# Tuning a nanobody against a bacteriocin immunity protein

The target is the bacteriocin immunity protein of *Pediococcus argentinicus*: MTKRAAALLKKMDNVLENEDIRDNERQILEASKKELVKSGNDLREAAQLESILRPYALKQSLSKPMGLFYNDLGSQYGNRRGTFIFPMF

The starting nanobody, numbered sequentially like the target: QVQLQESGGGLVQPGGSLRLSCAASGSISSINSMGWYRQAPGKQREQVATIYDSYLKIYADSVKGRFTISRDNAKNTVYLQMNSLKPEDTAVYYCNAVGLVGRSDAEDSWGQGTQVTVSS

Predicted structure:
Amino acid sequence: MTKRAAALLKKMDNVLENEDIRDNERQILEASKKELVKSGNDLREAAQLESILRPYALKQSLSKPMGLFYNDLGSQYGNRRGTFIFPMF
Amino acid sequence: QVQLQESGGGLVQPGGSLRLSCAASGSISSINSMGWYRQAPGKQREQVATIYDSYLKIYADSVKGRFTISRDNAKNTVYLQMNSLKPEDTAVYYCNAVGLVGRSDAEDSWGQGTQVTVSS
Repeated sequence: MTKRAAALLKKMDNVLENEDIRDNERQILEASKKELVKSGNDLREAAQLESILRPYALKQSLSKPMGLFYNDLGSQYGNRRGTFIFPMF
Repeated sequence: QVQLQESGGGLVQPGGSLRLSCAASGSISSINSMGWYRQAPGKQREQVATIYDSYLKIYADSVKGRFTISRDNAKNTVYLQMNSLKPEDTAVYYCNAVGLVGRSDAEDSWGQGTQVTVSS
């Protein structure tokens, strides 16, 4: 597992310890964490998390801890030439 | 726009099962997720189950272990298998699809709803 992937995993664990996240947010993060541990593919998991969370962010319906995590995710993995470029299928 | 066609609701006894279906048509390439919400009289609409691309599924705590969402990508259809039904599951069930519109907007599409009634 790369240093960057391990840092993402640690950030996900910190958010999962926060009691203020919603149940659906917990389920989303737990599933993504399981796949990240299995594959080590942080680029793919970051792309999937961004895609899943974006509608919630646009509707301003993320909890505060998830909103901060989402913004950090975009900062760490976004804006390679201004966009995420990951296969969705 | 995405159009959603629901089916499968009805009257069932406690402990019974139903399977809801929701077929999507129209601008389906923009769909980010599909799922089911429900609304009982006098209550707010609540999330029941959502399925994202690739296999992530989420459920309300009240239905975990009893309900299963699944997707047939070839038919652009999602299903809700509802087992061990209880009177408190009585509600109108709505299919929902969330589509992304560009980078700055997300739009919900809703079915017309299908009644599920669990009563002795």

Every structure and binding outcome here is a computed prediction, with nothing measured.

## Trial 1: serine in place of Tyr52

What does a small polar side chain do at this CDR2 position?

Result: The predicted effect is strongly negative. Tyr52 lies against target Ile52 and Tyr56, hydrogen-bonding to the latter. With serine, the nanobody cannot be placed reliably, suggesting that the ring anchors it.

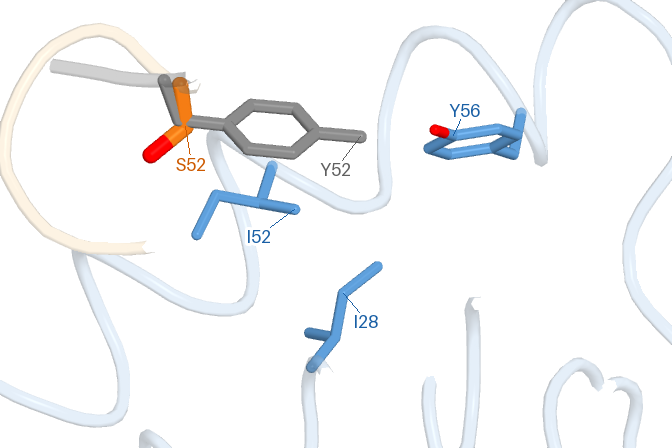
Serine (orange) in place of Tyr52 (gray), overlaid on the earlier pose, with target Ile28, Ile52 and Tyr56 (blue). In every panel, a dashed line is a polar contact in that particular model; the discussion ignores those that don't recur across predictions.

## Trial 2: aspartate in place of Tyr52, phenylalanine in place of Leu56, glutamine in place of Ile58

How does CDR2 take this combination?

Result: The predicted effect is strongly negative, and no dependable pose emerges. Originally, Leu56 touches target Ile28 and Ile52, and Ile58 meets target Asn24 and Gln27. Losing the Tyr52 ring could suffice, but no mutation is isolated.

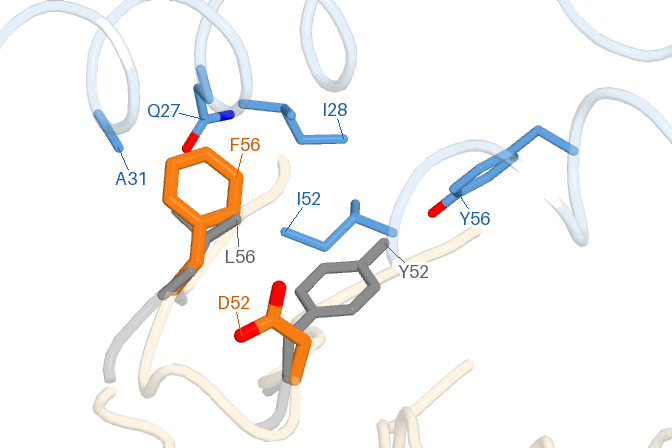
Aspartate in place of Tyr52 and phenylalanine in place of Leu56, overlaid on the earlier pose, with target Ile28, Ile52 and Tyr56.

## Trial 3: asparagine in place of Asp108

Does this CDR3 charge matter?

Result: Removing it has a negative predicted effect. Asp108 forms a salt bridge with target Lys59, which the similarly sized asparagine only grazes, so the charge probably matters.

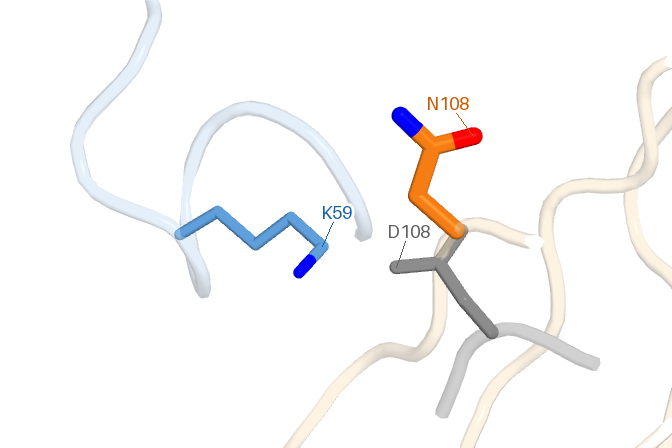
Asparagine in place of Asp108, with target Lys59.

## Trial 4: isoleucine in place of Val98, glutamine in place of Ala106

What follows from enlarging these CDR3 residues?

Result: The predicted effect is negative. Both positions still touch target Pro55, and glutamine also reaches target Leu58 and Lys59. The contacts do not explain the setback.

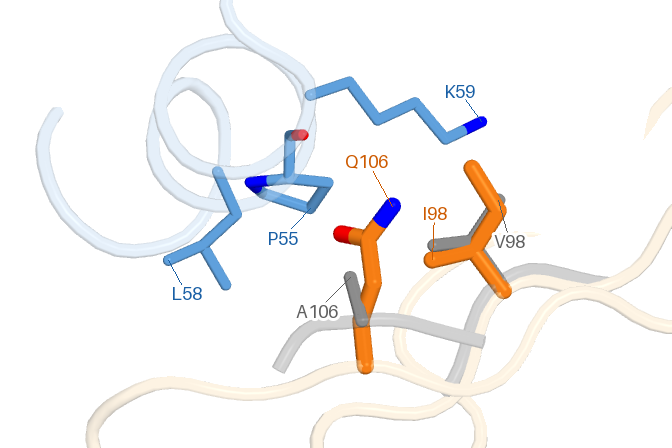
Isoleucine in place of Val98 and glutamine in place of Ala106, with target Pro55, Leu58 and Lys59.

## Trial 5: valine in place of Ala106

How does a branched side chain fare here?

Result: The predicted effect is positive, making this the running best. Valine extends alanine's contact with target Pro55 to Leu58 and Lys59. Glutamine reaches these too, so compact, nonpolar packing may count for more than reach.

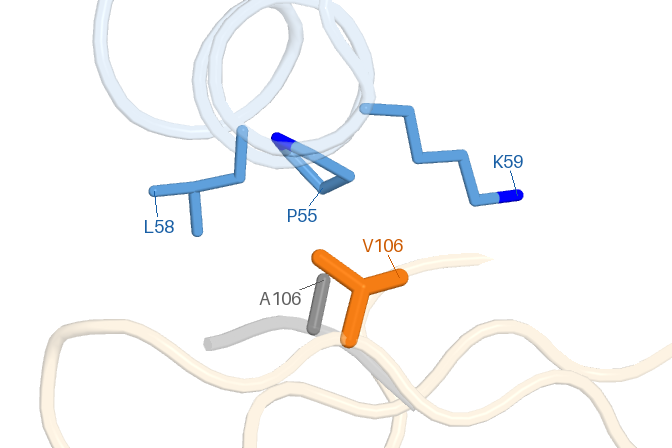
Valine in place of Ala106, with target Pro55, Leu58 and Lys59.

## Trial 6: phenylalanine in place of Tyr52, isoleucine in place of Leu56

What if CDR2 sheds a hydroxyl and moves a branch?

Result: The pair has a positive predicted effect and is carried forward. Phe52 gives up the hydrogen bond but touches target Ile28 alongside Ile52 and Tyr56. Ile56 trades target Ile28 for Ala31, keeping Ile52. The hydroxyl seems dispensable on this hydrophobic patch, though neither mutation earns sole credit.

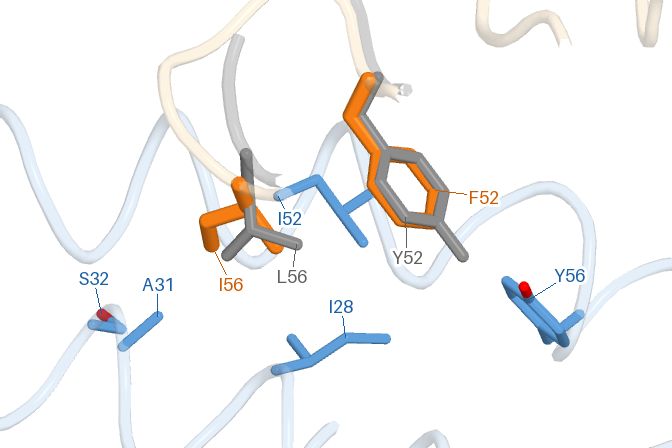
Phenylalanine in place of Tyr52 and isoleucine in place of Leu56, with target Ile28, Ala31, Ile52 and Tyr56.

## Trial 7: arginine in place of Tyr55

What does a basic residue do in CDR2?

Result: The predicted effect is neutral, so Tyr55 stays. Tyrosine has no consistent partner, whereas arginine forms a salt bridge with target Glu35 but approaches target Arg44. Attraction and repulsion may cancel.

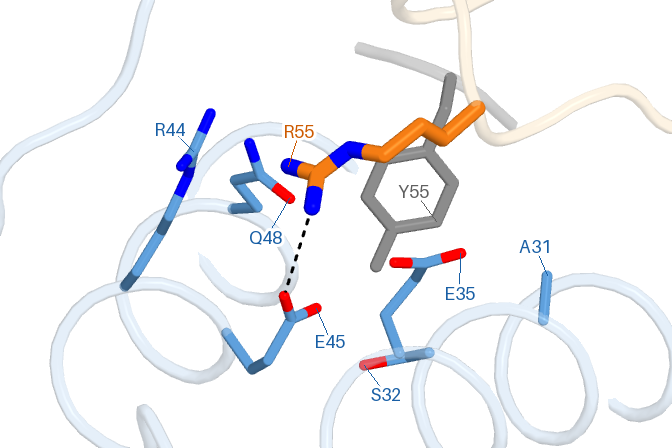
Arginine in place of Tyr55, with target Glu35 and Arg44.

## Trial 8: phenylalanine in place of Asp53

What if a CDR2 acid becomes aromatic?

Result: A positive predicted effect makes this the running best. Aspartate has no steady contact, while phenylalanine nestles against target Gln48, Ser51, Ile52 and Phe86. The added burial apparently outweighs two losses: a hydrogen bond from Asn32 to target Ser51, and Ile56's contact with target Ile52.

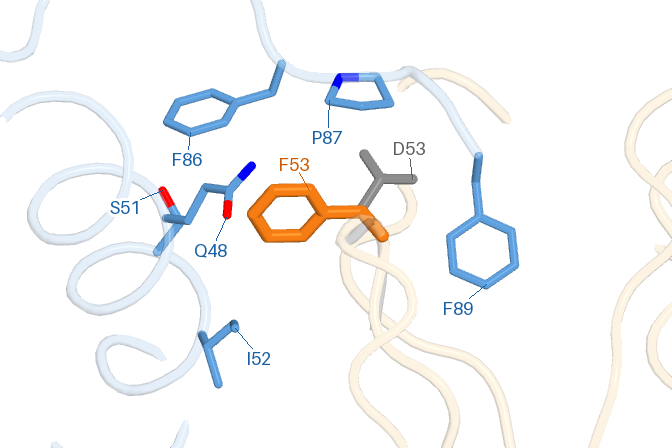
Phenylalanine in place of Asp53, with target Gln48, Ser51, Ile52 and Phe86.

## Trial 9: tryptophan in place of Phe52

How does a larger ring suit this CDR2 site?

Result: The predicted effect is strongly negative. Tryptophan keeps target Ile52 but leaves Ile28 and Tyr56 for Ser51 and Pro55. Despite new contacts nearby, binder Asn32 loses its hydrogen bond to the target Ser51 backbone. The bulk probably shifts the fit.

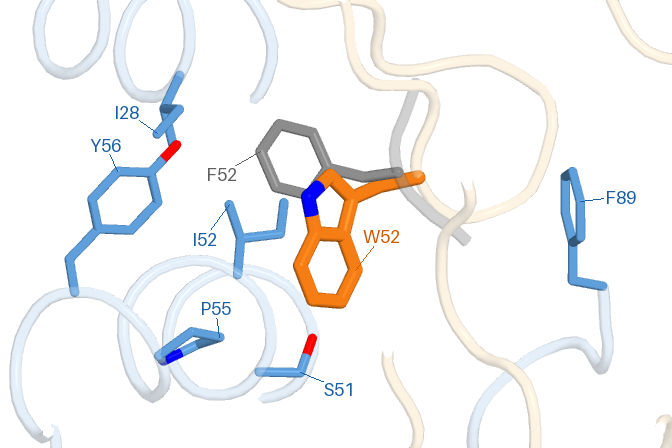
Tryptophan in place of Phe52, with target Ile28, Ser51, Ile52, Pro55 and Tyr56.

## Trial 10: leucine in place of Ile51, glutamine in place of Leu100, threonine in place of Ser104

What happens when CDR2 and CDR3 change together?

Result: Their predicted effect is strongly negative. Binder positions 51 and 104 only skim the target before and after. In CDR3, polar glutamine loses Leu100's packing against target Pro55, a plausible but unisolated cause.

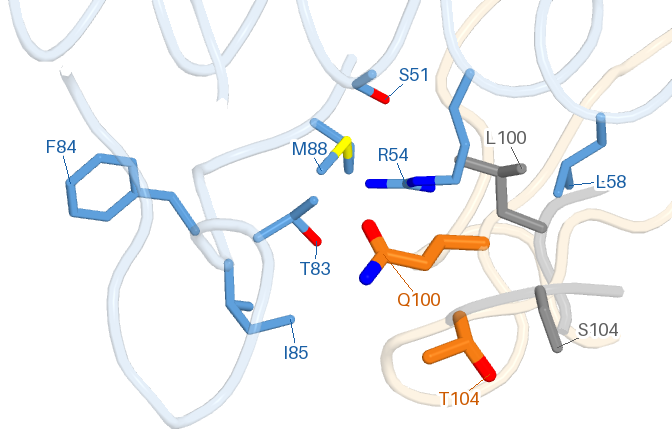
Glutamine in place of Leu100 and threonine in place of Ser104, with target Arg54 and Leu58.

## Trial 11: arginine in place of Ile31, valine in place of Ser33

How does CDR1 respond to charge and branching?

Result: The predicted effect is strongly negative, leaving no trustworthy pose. Beforehand, Ile31 rests on target Phe89, which Ser33 merely brushes. Arginine may suit that nonpolar contact poorly, or valine may crowd it.

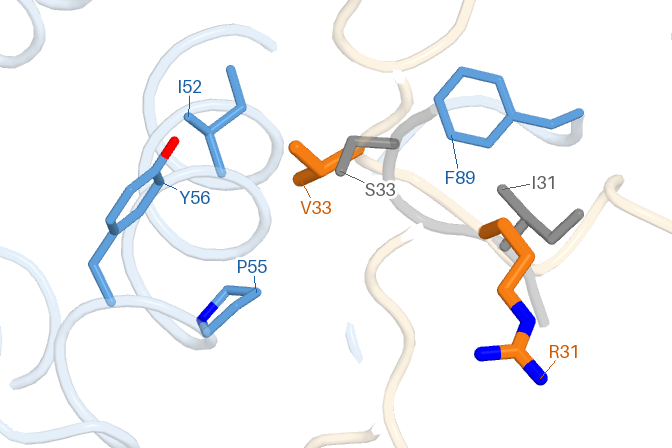
Arginine in place of Ile31 and valine in place of Ser33, with target Ile52 and Phe89.

## Trial 12: aspartate in place of Arg103

What does reversing a CDR3 charge do?

Result: The predicted effect is negligible, and Arg103 remains. Arginine sits near the like charges of target Arg54 and Arg81, while aspartate hardly reaches the target. This position may be too exposed for charge to matter.

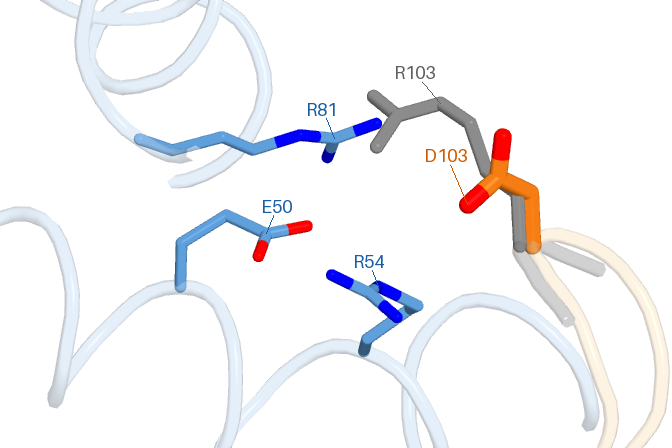
Aspartate in place of Arg103, with target Glu50, Arg54 and Arg81.

## Trial 13: aspartate in place of Ser104

What about an acid one step along CDR3?

Result: With a neutral predicted effect, the running best stands. Both residues only graze target Leu58, so little appears to be at stake.

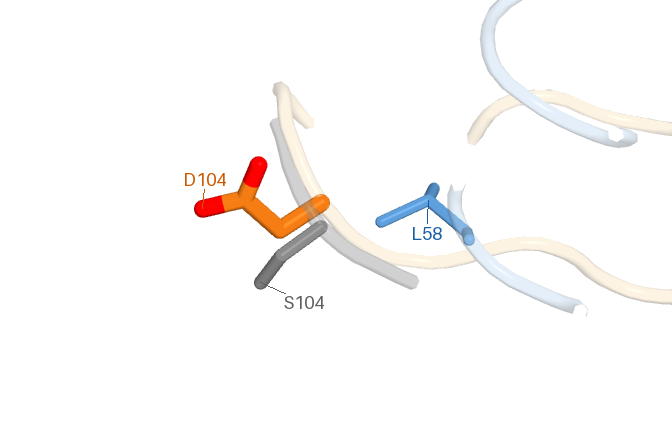
Aspartate in place of Ser104, with target Leu58.

## Trial 14: methionine in place of Phe52

How does a flexible hydrophobic chain compare with this CDR2 ring?

Result: Its predicted effect is strongly negative. Methionine retains target Ile52 and Tyr56 but loses Ile28, and binder Phe53 slips off target Ser51. Tyrosine also lacks the Ile28 contact, so the missing ring is the likelier cause.

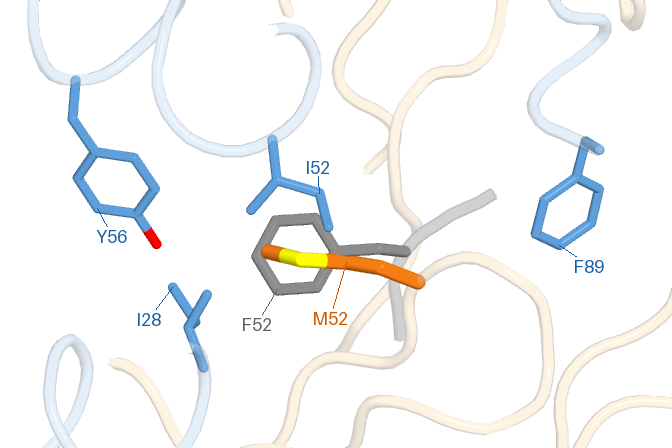
Methionine in place of Phe52, with target Ile28, Ile52 and Tyr56.

## Trial 15: leucine in place of Ile31, valine in place of Met34, asparagine in place of Ser54

What comes of reshaping side chains across CDR1 and CDR2?

Result: The predicted effect is positive, and all three join the running best. In CDR1, Leu31 and Val34 keep target Phe89 and add target Met88, through a backbone-to-backbone hydrogen bond and packing, respectively. Asn54 hydrogen-bonds to target Gln48, which serine scarcely reaches. Their separate contributions are unknown.

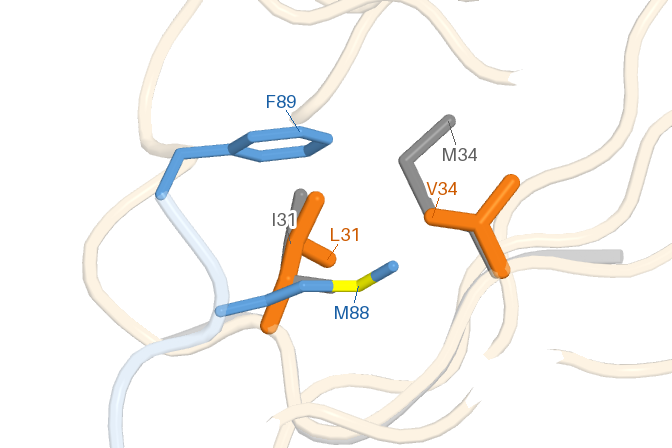
Leucine in place of Ile31 and valine in place of Met34, with target Met88 and Phe89.

## Trial 16: glycine in place of Ser30, serine in place of Gly102, alanine in place of Val106

How do these small residues fare in CDR1 and CDR3?

Result: The predicted effect is neutral, and none is kept. Positions 30 and 102 stay peripheral. Alanine gives up target Leu58 and Lys59, binder Leu31 loses target Met88 and Phe89, and binder Leu100 gains target Ser51. The contacts leave it unclear why the losses cost so little.

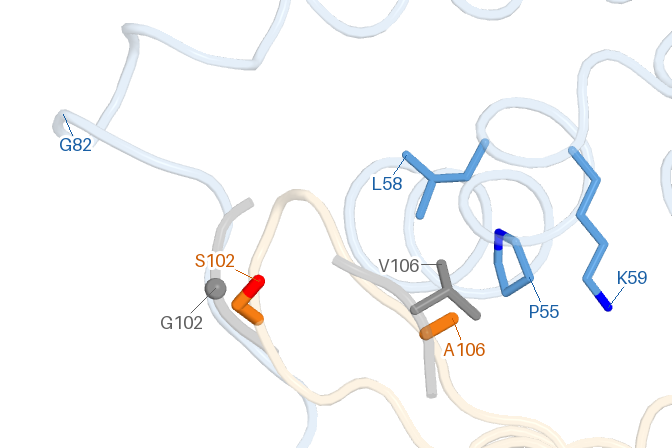
Alanine in place of Val106 and serine in place of Gly102, with target Pro55, Leu58 and Lys59.

## The overall best design

The design from trial 15 is predicted to be far better than the start. It carries Leu31, Val34, Phe52, Phe53, Asn54, Ile56 and Val106: QVQLQESGGGLVQPGGSLRLSCAASGSISSLNSVGWYRQAPGKQREQVATIFFNYIKIYADSVKGRFTISRDNAKNTVYLQMNSLKPEDTAVYYCNAVGLVGRSDVEDSWGQGTQVTVSS

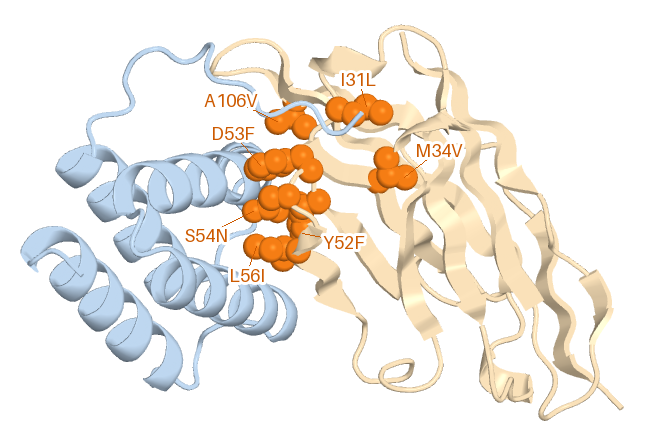
The final complex, with the target pale blue, the binder pale orange and the mutated side chains as orange spheres.

## What this target wants

The predictions favor a single aromatic ring at binder position 52, against target Ile28, Ile52 and Tyr56, and another at 53, reaching target Phe86. They favor aliphatic residues at 31 and 34 for the target's Met88–Phe89 loop segment, and at 98, 100 and 106 around target Pro55, though several of these preferences rest on combined mutations. Polar partners complete the modelled interface: Asp108 with target Lys59, Asn32 with target Ser51, and Asn54 with target Gln48.

The predictions argue against a small, flexible or oversized residue at 52 and against neutralizing Asp108. Less certainly, they disfavor polar or charged residues at 31 and 100. Changing the charge at peripheral positions 55, 103 and 104 brings no predicted gain.